The starting design is a 113-residue nanobody (VHH) set against a DUF1993 domain-containing protein from an Acetobacteraceae bacterium. Every pose and outcome here is computed, and none has been checked by experiment.

Target sequence: MSMSMYQASVPLFTQLLGGMKGTLAKAKAHAEAKNIEASALLEDRLFPDMFKLSRQVQQATDMACGVARLAGVDVPSLPTAAASFDDMIVRVDAALAFLGGLKAGQIDGSEAKDVTITLRAGPRSFTGQNYLMTWLIPHTTFHITTAYNTLRHRGVEIGKRDFLG

Starting nanobody: QVQLVESGGGLVQPGRSLRLSCAASGYPLSYFDMAWYRQAPGKQRELVASITYDGDTYYADSVKGRFTISRDNGKNTVYLQMNSLKPEDTAVYYCNVIEDEYWGQGTQVTVSS

The predicted pose of the binder on its target:
Amino acid sequence: MSMSMYQASVPLFTQLLGGMKGTLAKAKAHAEAKNIEASALLEDRLFPDMFKLSRQVQQATDMACGVARLAGVDVPSLPTAAASFDDMIVRVDAALAFLGGLKAGQIDGSEAKDVTITLRAGPRSFTGQNYLMTWLIPHTTFHITTAYNTLRHRGVEIGKRDFLG
Amino acid sequence: QVQLVESGGGLVQPGRSLRLSCAASGYPLSYFDMAWYRQAPGKQRELVASITYDGDTYYADSVKGRFTISRDNGKNTVYLQMNSLKPEDTAVYYCNVIEDEYWGQGTQVTVSS
Repeated sequence: MSMSMYQASVPLFTQLLGGMKGTLAKAKAHAEAKNIEASALLEDRLFPDMFKLSRQVQQATDMACGVARLAGVDVPSLPTAAASFDDMIVRVDAALAFLGGLKAGQIDGSEAKDVTITLRAGPRSFTGQNYLMTWLIPHTTFHITTAYNTLRHRGVEIGKRDFLG
Repeated sequence: QVQLVESGGGLVQPGRSLRLSCAASGYPLSYFDMAWYRQAPGKQRELVASITYDGDTYYADSVKGRFTISRDNGKNTVYLQMNSLKPEDTAVYYCNVIEDEYWGQGTQVTVSS
């Protein structure tokens, strides 16, 4: 049985971002309970050449909202504040609101659509199917997983069920 | 778009120094966390040093104390000062923005007597 482009994108990203929102909320509560400065977590990295936690959240939300290119709508401008867990949650909620406004009819049928994105090294083109399956899903999952791991490594009480939403 | 060009490699004798440069065009490097990597023949690319946009540095154990990463935002350039070079430092050296998947040509460093 084949799966729709909409069903392979919006519900998946909605679930994963919802999970990340929950883990950020638990991280906020953890920091407050233990008198940890939010920056100590938000600026933490799993390794020196990986993005800090706040940037992992930014990348995850940006990648999920890249589904806009399949839907033929503008990629949304998400809130840019990044100093607190509340800022991160506001950004995730904006991404979730954007995804919630998309309809299956905007995305289904995009398998062969030409999608071009601008990268630091120049433009890169995909079919809609390859854009979703080889770019959006792997990047979104990578950044959400890395955000989870950064927090878990620092002792926030979260598990697989939190990640899955 | 940002273009990164590595330069400053060459053939040097053990114990000597080289300074590698990573010059950018198209956008200020001041917004980016940057790193130097190296790849010897038949080996995986490895992180050598990194510098965050606000100046925090990291060094791999194999180069700590000998190499220094620095940035000059006025020249839109990141440097790797390599002192006390050893034959084991022979590799192609690459600079990149942290977590970027696109690599330039790099610059060859060869340390041999």

Numbering runs sequentially along each chain, with no antibody scheme. The nanobody sits across two target loops. On the loop running from Arg45 to Phe51, it rests Ile98 and Glu99 from CDR3, helped by Asp33, Tyr37, Leu47 and Tyr58. On the other, it surrounds the target's Arg120 with Val2, Leu4, Asn96, Asp100 and Tyr102. This design is the current lead until a swap improves on it.

## Design 1: Asp100→His

The nanobody's Asp100, in CDR3, lies against the target's Arg120 and forms a salt bridge with it. Asp100→His is flagged for a large predicted loss of affinity. The model cannot place the variant reliably, so there are no new contacts to read. Histidine is mostly neutral, and losing the charge pair is the likely cost.

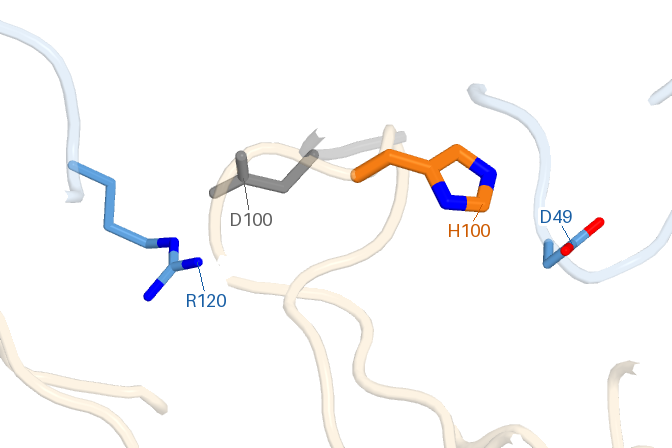
Asp100→His near the target's Asp49 and Arg120, with the old side chain gray, the new one orange and target residues blue. Dashes in these pictures mark polar contacts in a single prediction; some don't hold up in repeat predictions, and the text doesn't count them.

## Design 2: Ile98→Leu

Ile98, also in CDR3, nestles against the target's Asp49, Met50 and Phe51. The computed binding call for Ile98→Leu is a heavy loss, with no dependable pose. Leucine is the same size and similarly greasy but branches one carbon farther out, which suggests that shape matters here.

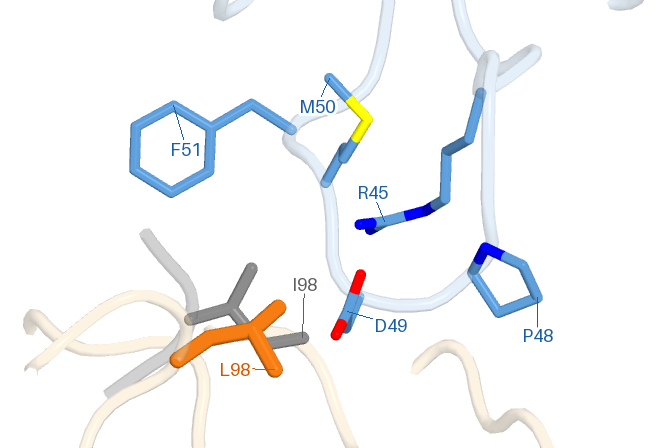
Ile98→Leu beside target residues Asp49, Met50 and Phe51.

## Design 3: Tyr102→Ile

Tyr102 in CDR3 touches the target's Leu119 and Ala121, hydrogen-bonds to Arg124, and makes a backbone hydrogen bond with Arg120. With Tyr102→Ile, the nanobody is expected to bind far more loosely than the current lead, and its placement becomes uncertain. Isoleucine is hydrophobic, but it may be a poor substitute for a broad, flat ring.

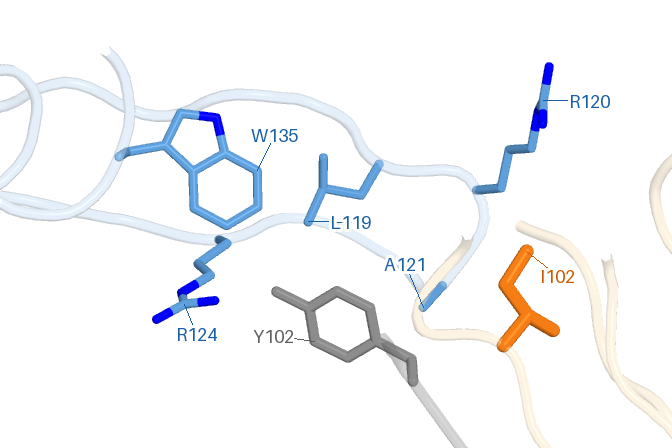
Tyr102→Ile among the target's Leu119, Arg120, Ala121 and Arg124.

## Design 4: Ile98→His

This swap puts a polar ring where the nanobody's Ile98 meets the target's Asp49, Met50 and Phe51. The prediction flags a steep drop in affinity, and no trustworthy pose emerges. Histidine probably has both the wrong outline and too much polarity to lie against methionine and phenylalanine.

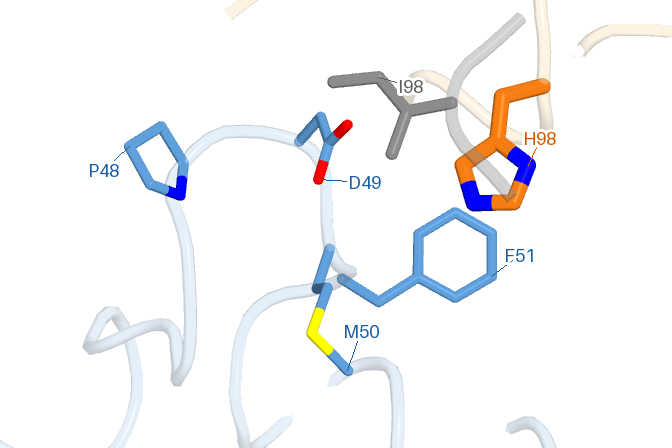
Ile98→His with the target's Pro48 through Phe51.

## Design 5: Tyr102→Lys

Lysine replaces the nanobody ring that lies on the target's Leu119 and Ala121 and bonds to Arg124. The modelled call is a large loss of binding, without a settled pose. The ring is gone, and a positive charge near the target's Arg120 and Arg124 may add repulsion.

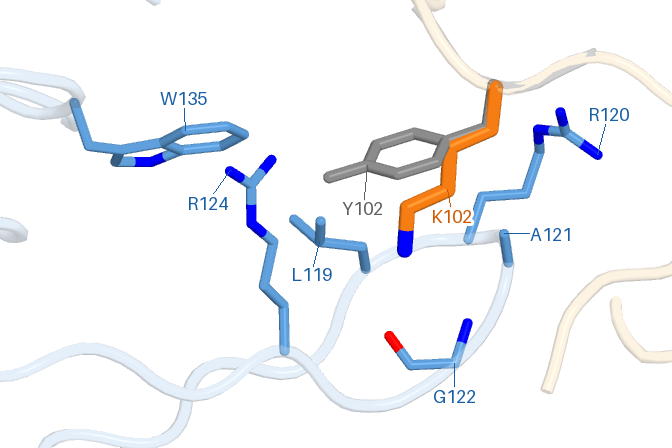
Tyr102→Lys near target residues Leu119, Arg120, Ala121 and Arg124.

## Design 6: Tyr102→Leu

Here leucine takes over from Tyr102 beside the target's Leu119, Ala121 and Arg124. The nanobody is predicted to hold much more weakly than the current lead, and the model finds no convincing way to seat it. Together with isoleucine, this suggests that hydrophobicity alone is not enough at this position.

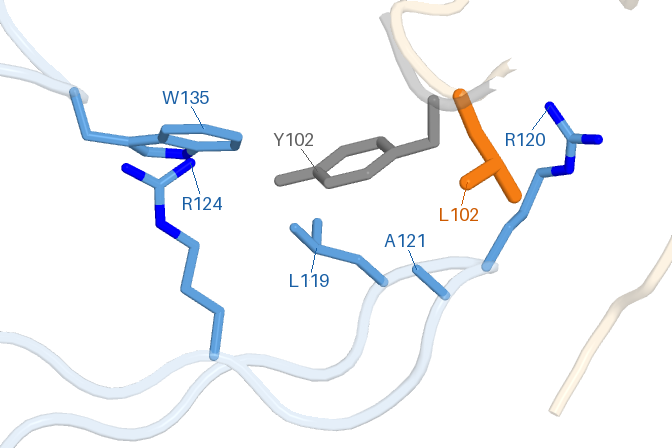
Tyr102→Leu alongside the target's Leu119, Ala121 and Arg124.

## Design 7: Tyr102→Phe

This swap removes just the hydroxyl from Tyr102, which contacts the target's Leu119, Arg120, Ala121 and Arg124. It is flagged for a predicted affinity gain and becomes the current lead, so Phe102 carries forward.

Phe102 still leans on Leu119 and Ala121, while the hydrogen bonds to Arg124 and Arg120 drop out in this model. Elsewhere, the nanobody's Gln1 now touches the target's Ala121, and its Tyr58 loses contact with the target's Phe47. The aromatic ring seems to be the essential part, though the contacts don't show why dropping the hydroxyl helps.

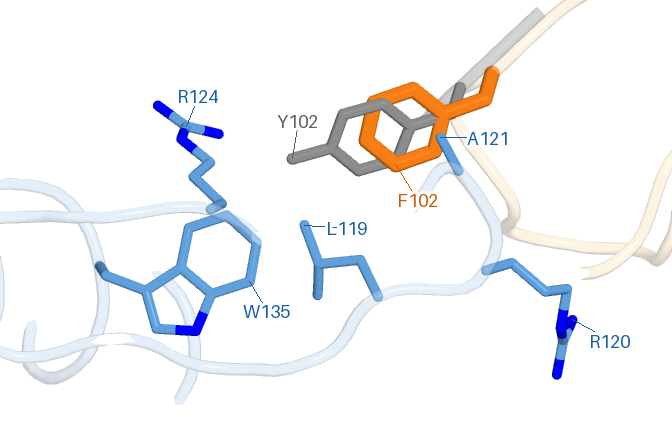
Tyr102→Phe with the target's Leu119, Arg120, Ala121 and Arg124.

## Design 8: Phe32→Lys

The nanobody's Phe32, in CDR1, has no consistent contact with the target. The computed call for Phe32→Lys is a severe loss of binding, with the pose left unresolved. Direct contacts can't explain this. Phe32 may support the nanobody's own loops, or the new charge may be unwelcome near the target's Arg120.

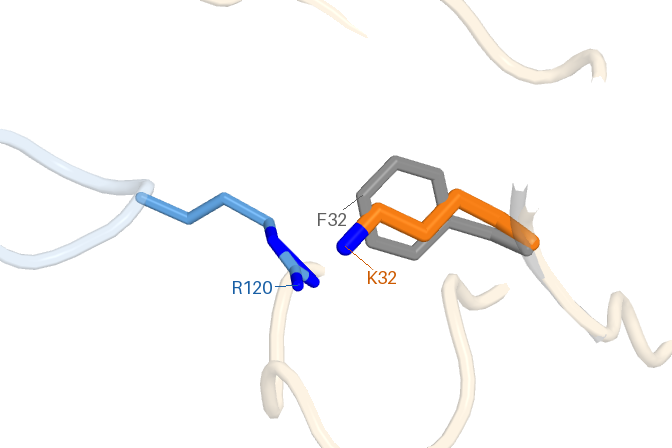
Phe32→Lys and the target's Arg120.

## Design 9: Ile98→Val

Valine trims one carbon from the nanobody's Ile98, which sits against the target's Asp49, Met50 and Phe51. Binding is expected to be far weaker than in the current lead, and the variant has no reliable placement. Valine keeps isoleucine's branch point, so the full length of the side chain appears to matter too.

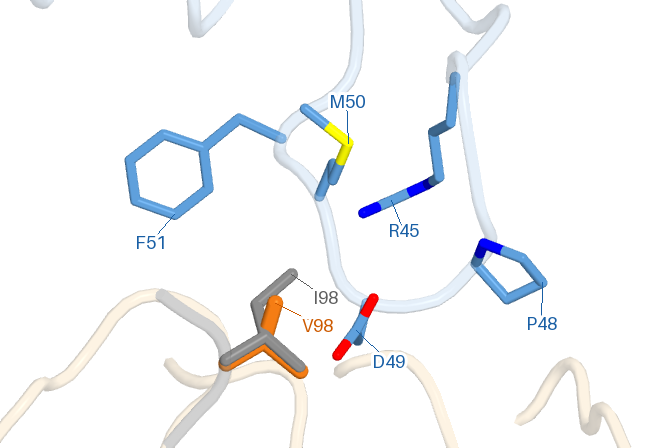
Ile98→Val next to target residues Asp49, Met50 and Phe51.

## Design 10: Ile98→Tyr

Ile98→Tyr brings a large aromatic side chain to that same contact with the target's Asp49, Met50 and Phe51. The model flags a major loss of affinity and cannot settle on a pose. Tyrosine may simply be too bulky. With smaller, larger and differently branched replacements all faring badly, the spot looks closely fitted to isoleucine.

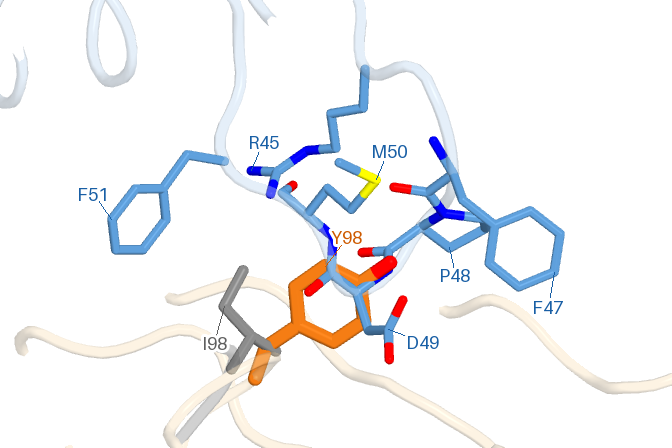
Ile98→Tyr with the target's Arg45 and Phe47 through Phe51.

## Design 11: Ser50→Trp

The nanobody's Ser50, in CDR2, only grazes the target's Pro48. For Ser50→Trp, the predicted binding call is a large loss, and no credible pose comes back. A light contact need not mean spare room, and tryptophan plausibly crowds the target loop or neighboring nanobody side chains.

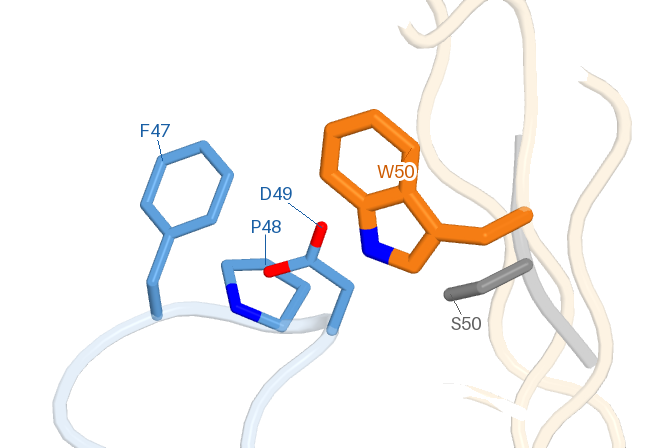
Ser50→Trp beside the target's Phe47, Pro48 and Asp49.

## Design 12: Asp33→Ser

Asp33 in CDR1 forms a salt bridge with the target's Arg45. With Asp33→Ser, the nanobody is modelled as binding much more loosely than the current lead, and where it sits is unclear. Serine is short and uncharged, so the missing salt bridge is the natural explanation.

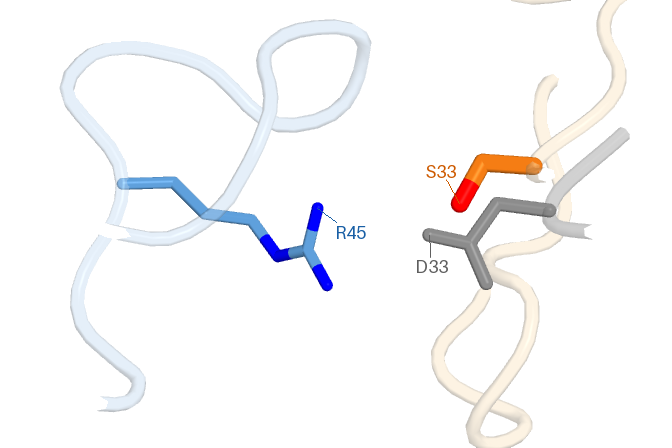
Asp33→Ser and the target's Arg45.

## Design 13: Phe102→Pro

The current lead's Phe102 rests on the target's Leu119 and Ala121. Phe102→Pro is flagged for a sharp fall in predicted affinity. Proline still touches Ala121 but no longer meets Leu119. Its small, nonaromatic ring probably covers too little surface, and it also constrains the backbone and removes an amide hydrogen.

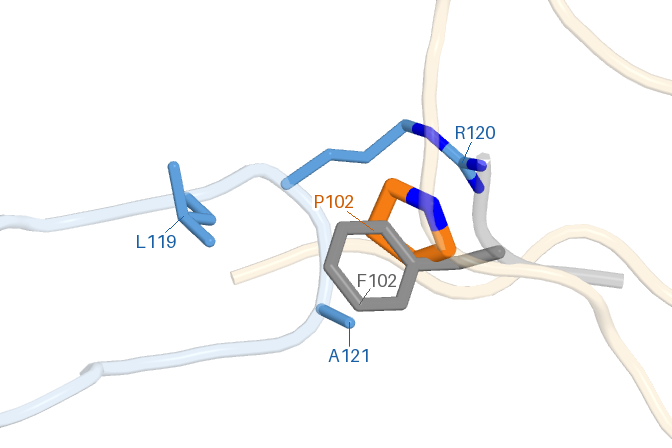
Phe102→Pro near target residues Leu119, Arg120 and Ala121.

## Design 14: Asp33→Glu

This swap adds one carbon to the nanobody's Asp33, the salt-bridge partner of the target's Arg45. The computed binding call is a gain, and the design becomes the current lead, carrying both Glu33 and Phe102.

Glu33 keeps the salt bridge, while the nanobody's Ile98 loses its contact with the target's Met50. Set beside the serine result, this suggests that the negative charge is needed. The extra reach may allow a more comfortable pairing, though the contacts alone don't establish that.

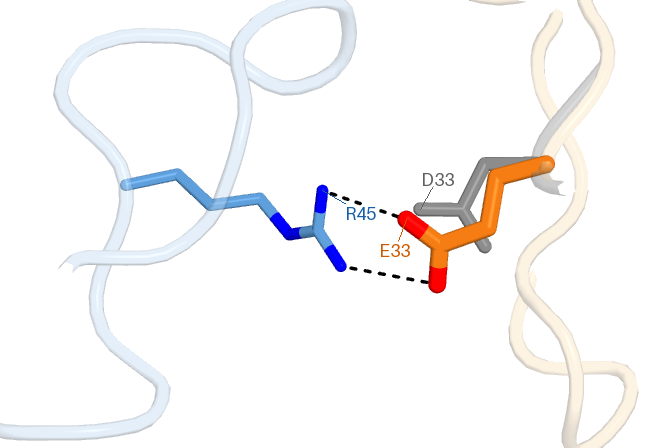
Asp33→Glu and the target's Arg45.

## Design 15: Tyr53→Trp

In the current lead, Tyr53 of CDR2 hydrogen-bonds to Arg55 on a target helix. Tyr53→Trp is expected to bind far less tightly, and the model loses confidence in the pose. Tryptophan is bulkier and has no hydroxyl to accept a hydrogen bond from arginine, and either difference could be responsible.

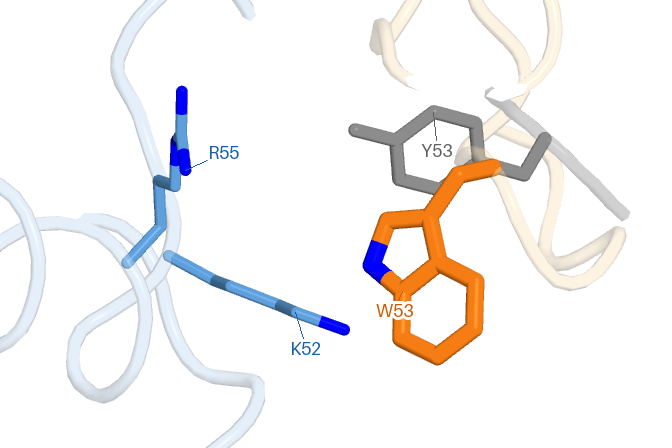
Tyr53→Trp near the target's Lys52 and Arg55.

## The best design

The best design overall is design 14, which combines Tyr102→Phe and Asp33→Glu. It is predicted to bind far better than the start, with moderate confidence in the modelled interface. In this model Phe102 makes the backbone hydrogen bond with the target's Arg120, and the nanobody's Gln1 reaches the target's Gly122.

Final sequence: QVQLVESGGGLVQPGRSLRLSCAASGYPLSYFEMAWYRQAPGKQRELVASITYDGDTYYADSVKGRFTISRDNGKNTVYLQMNSLKPEDTAVYYCNVIEDEFWGQGTQVTVSS

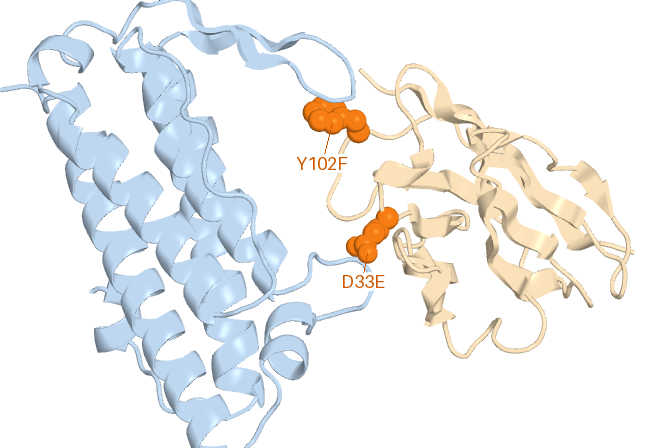
The whole final complex, with the target pale blue, the nanobody pale orange and the changed side chains, Glu33 and Phe102, as orange spheres.

## What this target wants

The predictions favor acidic partners for two target arginines. Arg120 pairs with the nanobody's Asp100, and Arg45 pairs with position 33, where glutamate does better than aspartate. They also favor closely fitted nonpolar contacts: isoleucine at nanobody position 98 against the target's Asp49 and Phe51, and an aromatic ring at 102, preferably phenylalanine, against the target's Leu119 and Ala121. Tyrosine is preferred over tryptophan at position 53, facing the target's Arg55.

The nanobody's Val2 and Asn96 also hold the target's Arg120, while Tyr37, Leu47, Tyr58 and Glu99 line the target's Phe47-to-Phe51 stretch. These positions were never varied, so their preferences remain unknown.

On the nanobody, the predictions argue against neutralizing either acid, reshaping Ile98, putting a nonaromatic residue at 102, placing lysine at 32, or adding tryptophan's bulk at 50 or 53. The swaps they favor are small ones that preserve a residue's ring or charge and adjust its reach.